Substitutions in a helical minibinder against sesame ribonuclease 3-like protein 3

The binder covers a mostly helical surface of ribonuclease 3-like protein 3 from Sesamum, where nonpolar side chains lie among polar and charged ones. It is a 64-residue minibinder whose first helix runs along this surface, while its second helix meets one edge.

Target sequence: MDHQQDLCLRSQEHHGEEETEEKSSSWDNLVEEIKGITGYEFRNPSLLRQAFTHCSYLDQDKTSTASYERLEYIGDAVLGFFMAKEHYAMYPDLAPGQLTKLRAANVDNEKLARVALKCRLHTFLRHRKPLLAGQIKEFEEAIVEYPVHSSGLVDAPKTLADIVESLVGAVYVDSNSMDITCKVFLPSLSV

Starting binder sequence: GKSKKLLEFFMDLLEIDKYILKKLLKEEEKNGKDEDSEKRIKRLKEAIKFLENLMEEFREEMRR

A model of the two together, with the target as the first chain:
Amino acid sequence: MDHQQDLCLRSQEHHGEEETEEKSSSWDNLVEEIKGITGYEFRNPSLLRQAFTHCSYLDQDKTSTASYERLEYIGDAVLGFFMAKEHYAMYPDLAPGQLTKLRAANVDNEKLARVALKCRLHTFLRHRKPLLAGQIKEFEEAIVEYPVHSSGLVDAPKTLADIVESLVGAVYVDSNSMDITCKVFLPSLSV
Amino acid sequence: GKSKKLLEFFMDLLEIDKYILKKLLKEEEKNGKDEDSEKRIKRLKEAIKFLENLMEEFREEMRR
Repeated sequence: MDHQQDLCLRSQEHHGEEETEEKSSSWDNLVEEIKGITGYEFRNPSLLRQAFTHCSYLDQDKTSTASYERLEYIGDAVLGFFMAKEHYAMYPDLAPGQLTKLRAANVDNEKLARVALKCRLHTFLRHRKPLLAGQIKEFEEAIVEYPVHSSGLVDAPKTLADIVESLVGAVYVDSNSMDITCKVFLPSLSV
Repeated sequence: GKSKKLLEFFMDLLEIDKYILKKLLKEEEKNGKDEDSEKRIKRLKEAIKFLENLMEEFREEMRR
């Protein structure tokens, strides 16, 4: 990929066309909106901002630690642990192979993408992906026919799933606590 | 106190679990005919019943 001035100019022109008050307003309210959605108040809000920054938004900066990939990496592991832990407790008589299938379904791209839509997490994402908005709209329309899961018949945008994992990762890194993170995303069944 | 949007995340987990458990039950009933298969069928049915009761309790809490 050529990262010369021409590519940058085309991105800036496209970004300028998409630069609206709605986009700026959503980002400006990120901390308050995520606190309202999750009930969790970040100790280091920079982690939250990182979780909602796609690498396409960044310049040719030398570090990738300003975008969500590393938070997604750890969030993937944390979420998998959550599912295993919950299923282990909920279904004490199911075989490990059955528990594995339950976990896989609960962390797949489509499931996580649906979560991102329901919570409107994608509205806070900083990115310069020209096709993403259209892909999200197509996904939103397609899942109307499949209220729970499409079993692979619907093409879920990976970026939607990524931001759920990066948010989970950000809460884990910020809190340094699996227990706090679990309560944020998987409220206790017992009351 | 709990955020209703994250309660929906938990409900989605329960809906996915029900979907998968029912698929596993159907597969076991189709292929299994021995004593071990009948035990697995019983366990799957009990898990589904537990899950359905839990989902109803959760829906009632969401209405409050």

Every structure here, and every gain, loss or lack of change in binding, is computed rather than measured. Each step makes one or more substitutions in the parent sequence, meaning the best design so far, and is compared with it.

Step 1. Let's talk about E8Q. It doesn't appreciably change predicted binding. Binder Glu8, in the first helix, has no stable partner, and glutamine only grazes target Lys118. The charge appears to matter little here, and the parent sequence stays.

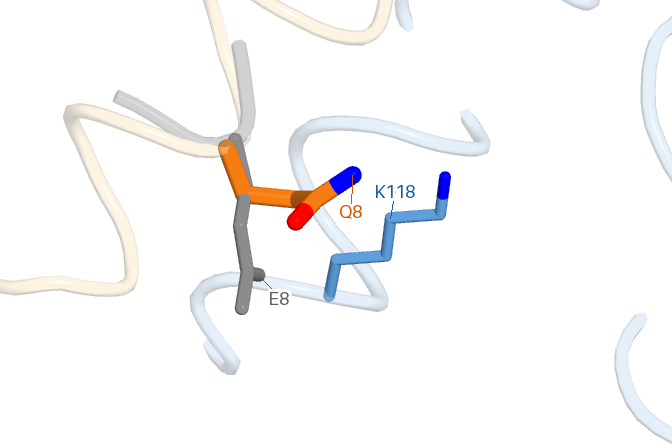
E8Q near target Lys118, with the old side chain in gray, the new one in orange and the target in blue. Each close-up shows one of several predicted models, with close polar atoms joined by dashes; the text follows the consensus of the predictions, so the two can differ.

Step 2. For I16L, predicted binding is steady. Binder Ile16, in the first helix, rests against target Ala105, Asn106 and His149. Leucine keeps these and adds target Lys111 and Val148, but some packing is lost at binder Phe9 and Asp12. The changes may offset each other, and Ile16 stays.

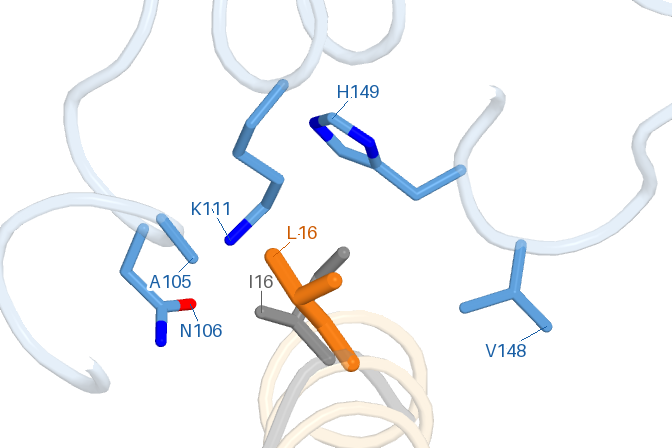
I16L with target Ala105, Asn106, Lys111, Val148 and His149.

Step 3. Together, F9M, L13R and F50L seem to leave predicted affinity intact. In the first helix, binder Met9 keeps target Val115 but loses Phe185 and Leu186, while binder Arg13 retains target Met83, reaches Leu186 and forms a salt bridge with Glu86. In the second helix, binder Leu50 only brushes target Met90. The new charge pair may compensate for the lost aromatic packing. None is kept.

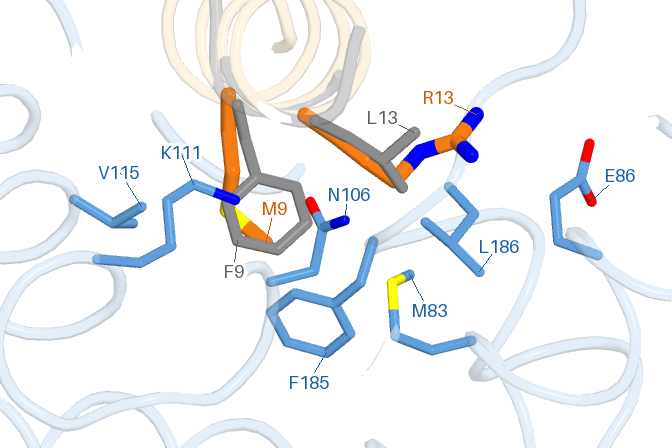
L13R and F9M with target Met83, Glu86, Val115, Phe185 and Leu186.

Step 4. Let's talk about K5F, F10S and F50Y. They help predicted binding. Binder Lys5, early in the first helix, touches target Ile37 and Cys119. Phenylalanine adds target Thr38, Val115, Leu121, Val164 and Phe185, plus a backbone hydrogen bond with Ile37. Binder Ser10 keeps target Pro187 but loses Leu189, and binder Tyr50 still meets target Met90. Filling a largely nonpolar pocket with a ring plausibly explains the gain, though no substitution is isolated. All three enter the parent sequence.

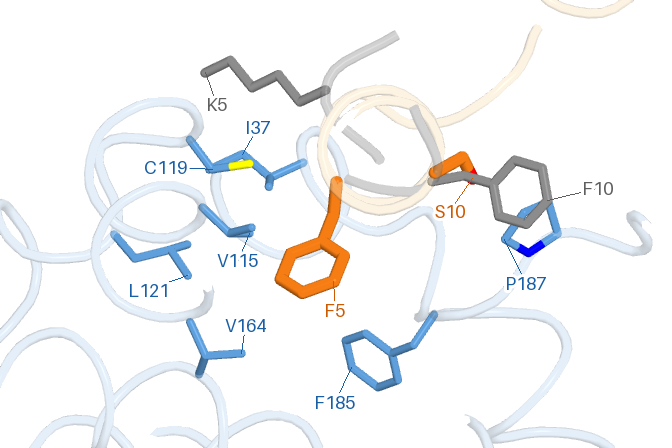
K5F and F10S with target Ile37, Val115, Cys119, Leu121, Val164, Phe185 and Pro187.

Step 5. For K4D, F9Q and D12W, predicted binding is lower. Binder position 4 loses its backbone hydrogen bond with target Ile37 and its contact with Cys119. Binder Phe9 spans target Leu79, Met83, Lys111, Val115 and Leu186, of which glutamine keeps only Val115. Binder Trp12 lies against target Arg114 and Lys118 but cannot preserve the salt bridge to Lys118. Any of these losses could matter, and the set is dropped.

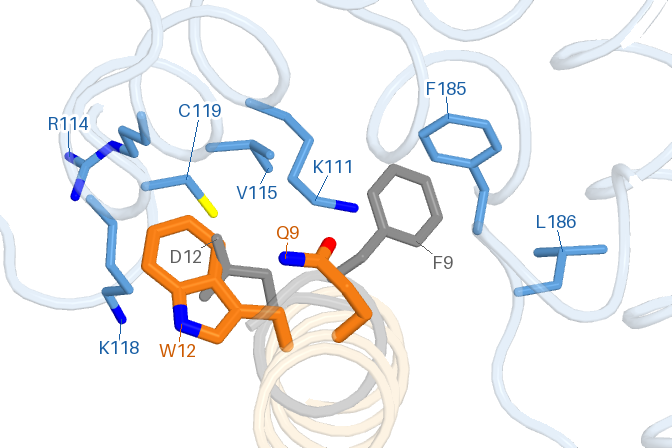
F9Q and D12W with target Lys111, Arg114, Val115, Lys118 and Leu186.

Step 6. I16V, K23R and R43Q seem to preserve modelled affinity. The shorter binder Val16 keeps target Ala105 and Asn106 but loses Lys111. Binder Arg23 hydrogen-bonds to target Ser151 as lysine does, and binder Gln43, in the second helix, still meets target Asp93. Most partners survive, which fits the outcome. The parent sequence is unchanged.

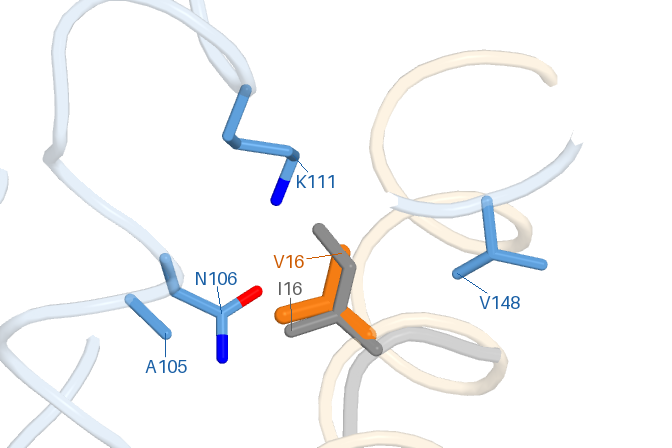
I16V with target Ala105, Asn106, Lys111 and Val148.

Step 7. Let's talk about K4R, F5L and L24Q. They make little difference to predicted binding. Binder Leu5 holds target Ile37, Thr38, Cys119 and Phe185 but no longer reaches Val115, Leu121 or Val164. Binder Arg4 gains a hydrogen bond to the backbone of target Lys118, and binder Gln24 remains against target Gln98. That bond and extra packing by binder Phe9 may make up for the smaller leucine. None carries forward.

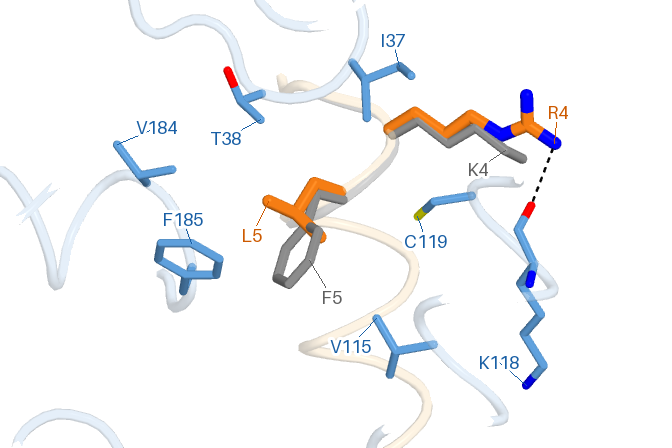
F5L and K4R with target Ile37, Thr38, Lys118, Cys119 and Phe185.

Step 8. For L6N, D17E and I20D, predicted binding is far lower. In the parent sequence, binder Leu6 covers target Leu186 and Pro187, binder Asp17 hydrogen-bonds to target His87, Tyr91 and Asn106, and binder Ile20 covers target Leu102 and Ala105. The variant cannot be placed reliably, so its contacts are unknown. Polar groups facing nonpolar patches could be costly, as could a longer acid among closely fitted hydrogen bonds. The set is discarded.

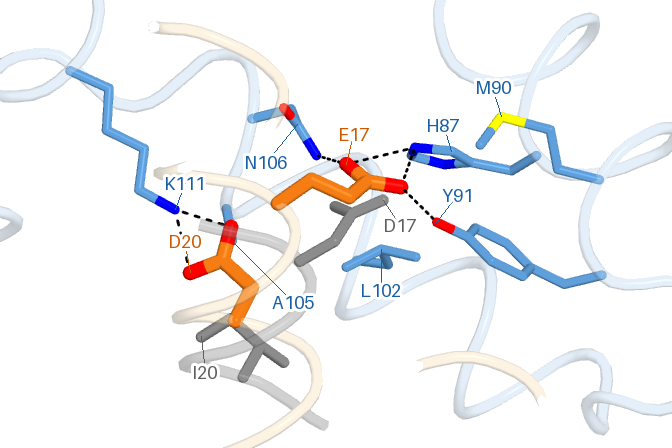
D17E and I20D with target His87, Tyr91, Leu102, Ala105 and Asn106.

Step 9. L24F seems to enhance predicted affinity. Binder Leu24, late in the first helix, touches only target Gln98, whereas phenylalanine also reaches target Leu94 and Lys101. The broader ring probably buries more of that leucine and of the lysine's hydrocarbon stem. Elsewhere, binder Arg43 gains a salt bridge with target Asp93, while binder Tyr19 loses its hydrogen bond to target Ser151. Made alone, L24F earns the credit and joins the parent sequence.

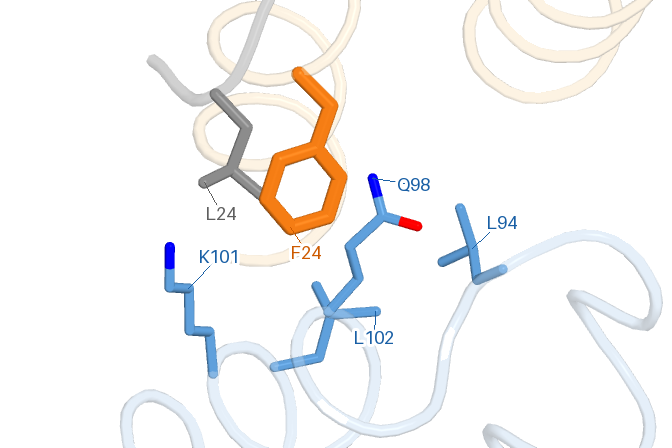
L24F with target Leu94, Gln98, Lys101 and Leu102.

Step 10. Let's talk about E15Q, D17M and L44M. They hurt predicted binding badly. Binder Met17 lies against target Tyr91, Leu102 and Leu189, but aspartate's hydrogen bonds to target His87, Tyr91 and Asn106 are gone. Binder Gln15 leaves target Val148, and binder position 44 skims target Leu94 with either residue. Losing the polar network is the likeliest cause, although D17M is not tested alone. The parent sequence stays.

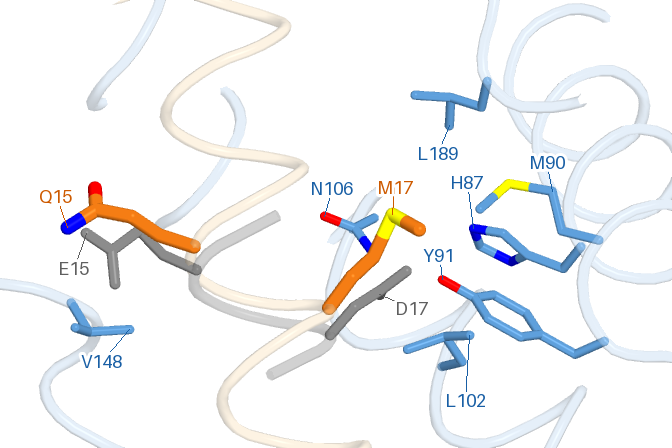
D17M and E15Q with target His87, Tyr91, Leu102, Asn106 and Val148.

Step 11. For L13M, computed binding is steady. Binder Leu13 touches target Met83, Asn106 and Leu189, and methionine keeps the first two. A flexible nonpolar chain of similar size appears to serve equally well, and Leu13 is retained.

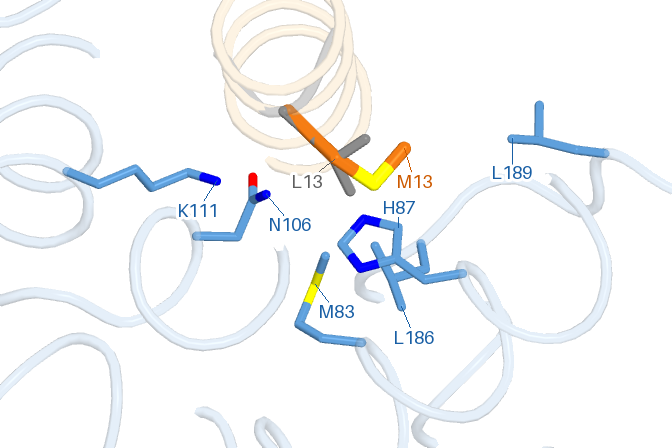
L13M with target Met83, Asn106 and Leu189.

Step 12. D12E, L13M and F58R seem to leave expected affinity intact. The longer binder Glu12 keeps target Lys111 and the salt bridge with Lys118, and adds Arg114 and Val115. Binder Met13 trades target Leu189 for Glu86 and Met90. Binder Arg58, in the second helix, makes glancing contact with target Pro187 and Leu189, where phenylalanine has no stable partner. The added contacts bring no clear gain, and the set is not kept.

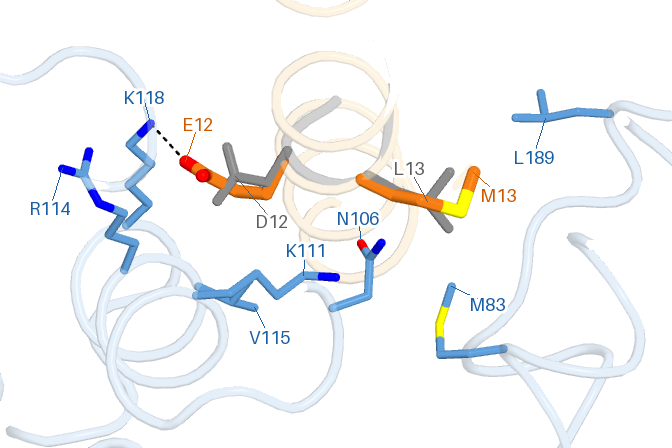
L13M and D12E with target Met83, Asn106, Arg114, Val115 and Lys118.

Step 13. Let's talk about F9A, S10E and L13H. They sharply weaken predicted binding. Binder Ala9 loses all of the ring's contacts, including target Leu79, Met83 and Val115. Binder Glu10, replacing an unengaged serine, meets target Leu186, Pro187 and Leu189 and hydrogen-bonds to Ser188. Binder His13 keeps target Met83 and hydrogen-bonds to Asn106. These bonds may fail to repay the lost nonpolar packing or the cost of taking polar groups out of water. All three are dropped.

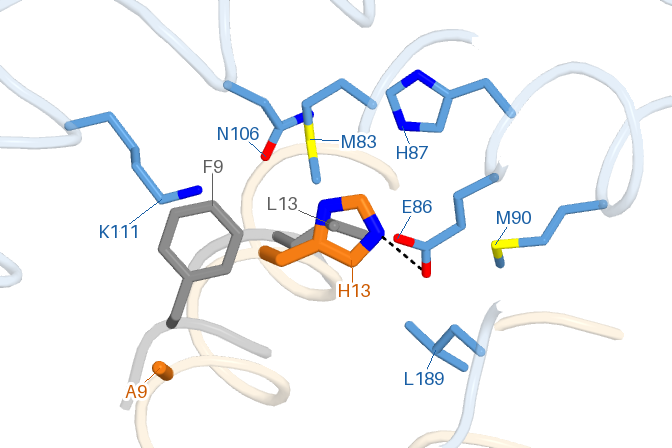
L13H and F9A with target Met83, Glu86, His87, Asn106 and Lys111.

Step 14. For L6Q, D12E and L13M, predicted binding is higher. Binder Gln6 keeps leucine's contacts with target Phe185, Leu186 and Pro187, adds Val184 and hydrogen-bonds to the backbone of Lys183. Binder Glu12 again extends to target Arg114 and Val115, and binder Met13 holds target Met83 and Asn106. Since D12E and L13M are neutral alongside F58R, the glutamine is a plausible source of the gain, but it may depend on the other two. All three enter the parent sequence.

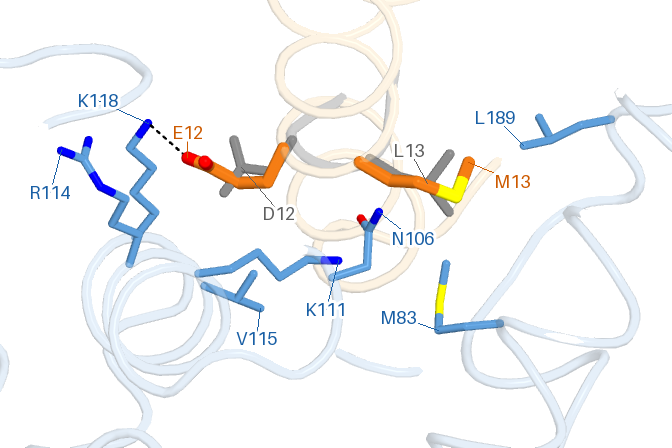
L13M and D12E with target Met83, Asn106, Lys111, Arg114, Val115 and Lys118.

Step 15. E15Q, K39R and R63A seem to leave modelled affinity where it is. Binder Gln15 keeps glutamate's contact with target Val148. In the second helix, binder Arg39 comes just within reach of target Asp93, and binder position 63 has no lasting contact before or after. These sites look peripheral, and the parent sequence stays.

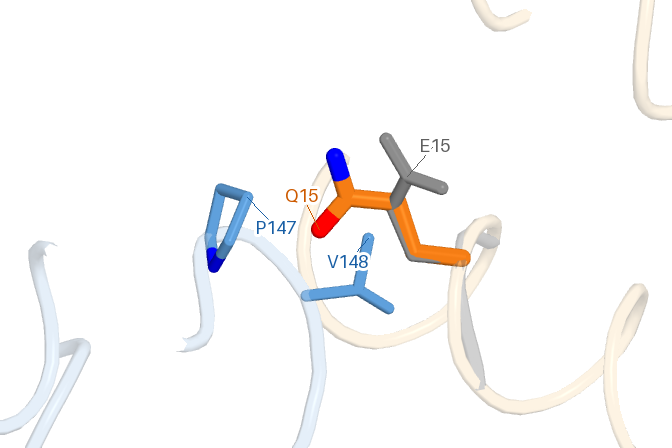
E15Q with target Pro147 and Val148.

Step 16. Let's talk about F9M, E12N and I20V. They hurt predicted binding. Binder Met9 keeps target Val115 and Leu186 but loses Leu79, Met83 and Lys111. Binder Asn12 gives up target Arg114 and the salt bridge with Lys118, while binder Val20 still meets target Leu102. F9M is tolerated in step 3, so the loss here may reflect the missing charge pair, or thinner packing that now goes uncompensated. None is kept.

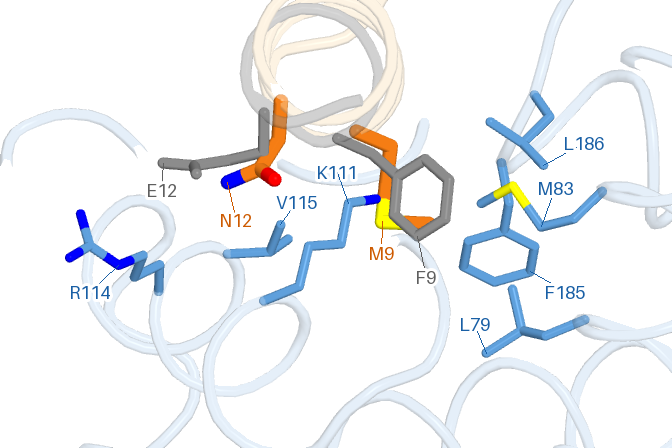
F9M and E12N with target Leu79, Met83, Lys111, Arg114, Val115 and Leu186.

Step 17. For E8Y, predicted binding is steady. Binder Glu8 now lies against target Lys118 and Cys119, and tyrosine touches the same pair. The ring finds no additional partner, which may be why its bulk brings no benefit. Glu8 stays.

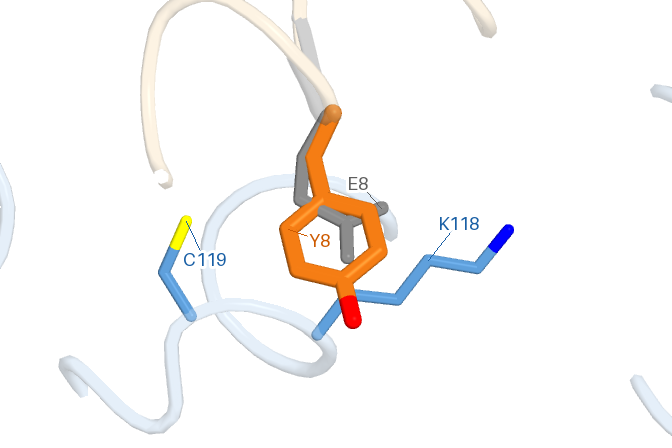
E8Y with target Lys118 and Cys119.

Step 18. I20L seems to leave computed affinity intact. Either side chain covers target Leu102, and with leucine, binder Ile16 also reaches target Asn106 and binder Phe24 reaches target Leu102. This patch appears to accept either nonpolar shape, and Ile20 stays.

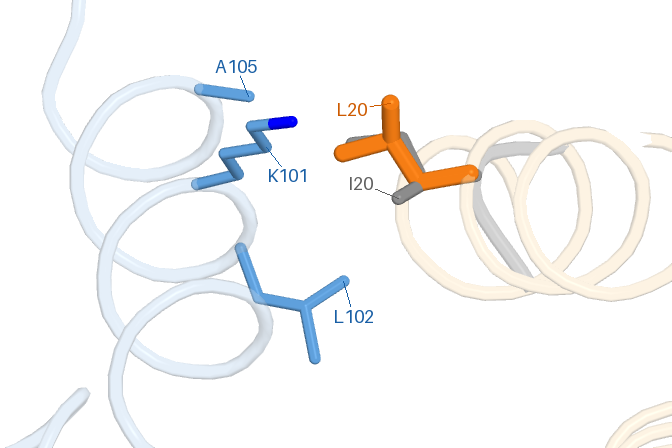
I20L with target Lys101, Leu102 and Ala105.

The best design overall comes from step 14 and carries K5F, L6Q, F10S, D12E, L13M, L24F and F50Y. It is predicted to bind far better than the starting design, and its interface is modelled with confidence.

Final binder sequence: GKSKFQLEFSMEMLEIDKYILKKFLKEEEKNGKDEDSEKRIKRLKEAIKYLENLMEEFREEMRR

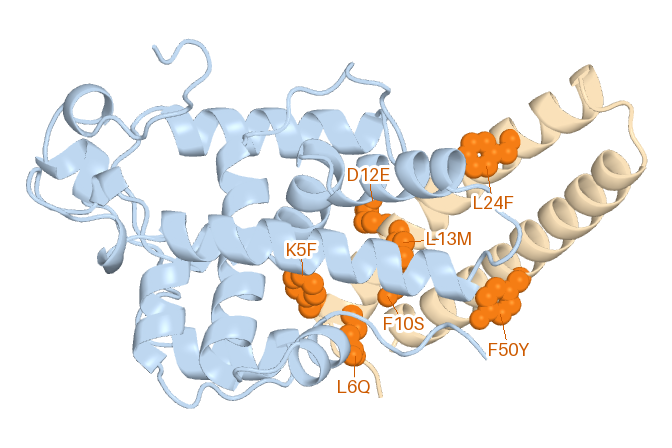
The whole final complex, with the target in pale blue, the binder in pale orange and the side chains that differ from the start as orange spheres.

Against this target, the predictions favor aromatic anchors along the binder's first helix. Binder Phe5 fills the pocket around target Ile37, Leu121 and Phe185, binder Phe9 covers target Leu79, Met83 and Val115, and binder Phe24 spans target Leu94, Gln98 and Lys101. Only the gain from Phe24 is isolated, and leucine at 5 and methionine at 9 each appear in a neutral combination.

Between these anchors, the predictions favor well-placed polar groups: binder Asp17 bonding to target His87, Tyr91 and Asn106, an acid at binder position 12 paired with target Lys118, and probably binder Gln6 reaching the backbone of target Lys183. Medium-sized nonpolar side chains suit binder positions 13, 16 and 20, with latitude in shape, while position 8 and the tested second-helix sites mostly appear tolerant.

The predictions disfavor combinations that put a small or polar residue at binder position 9, remove the acid at 12, replace Asp17 or place an acid at 20. Each of these warnings rests on grouped substitutions, so the individual costs remain inferences.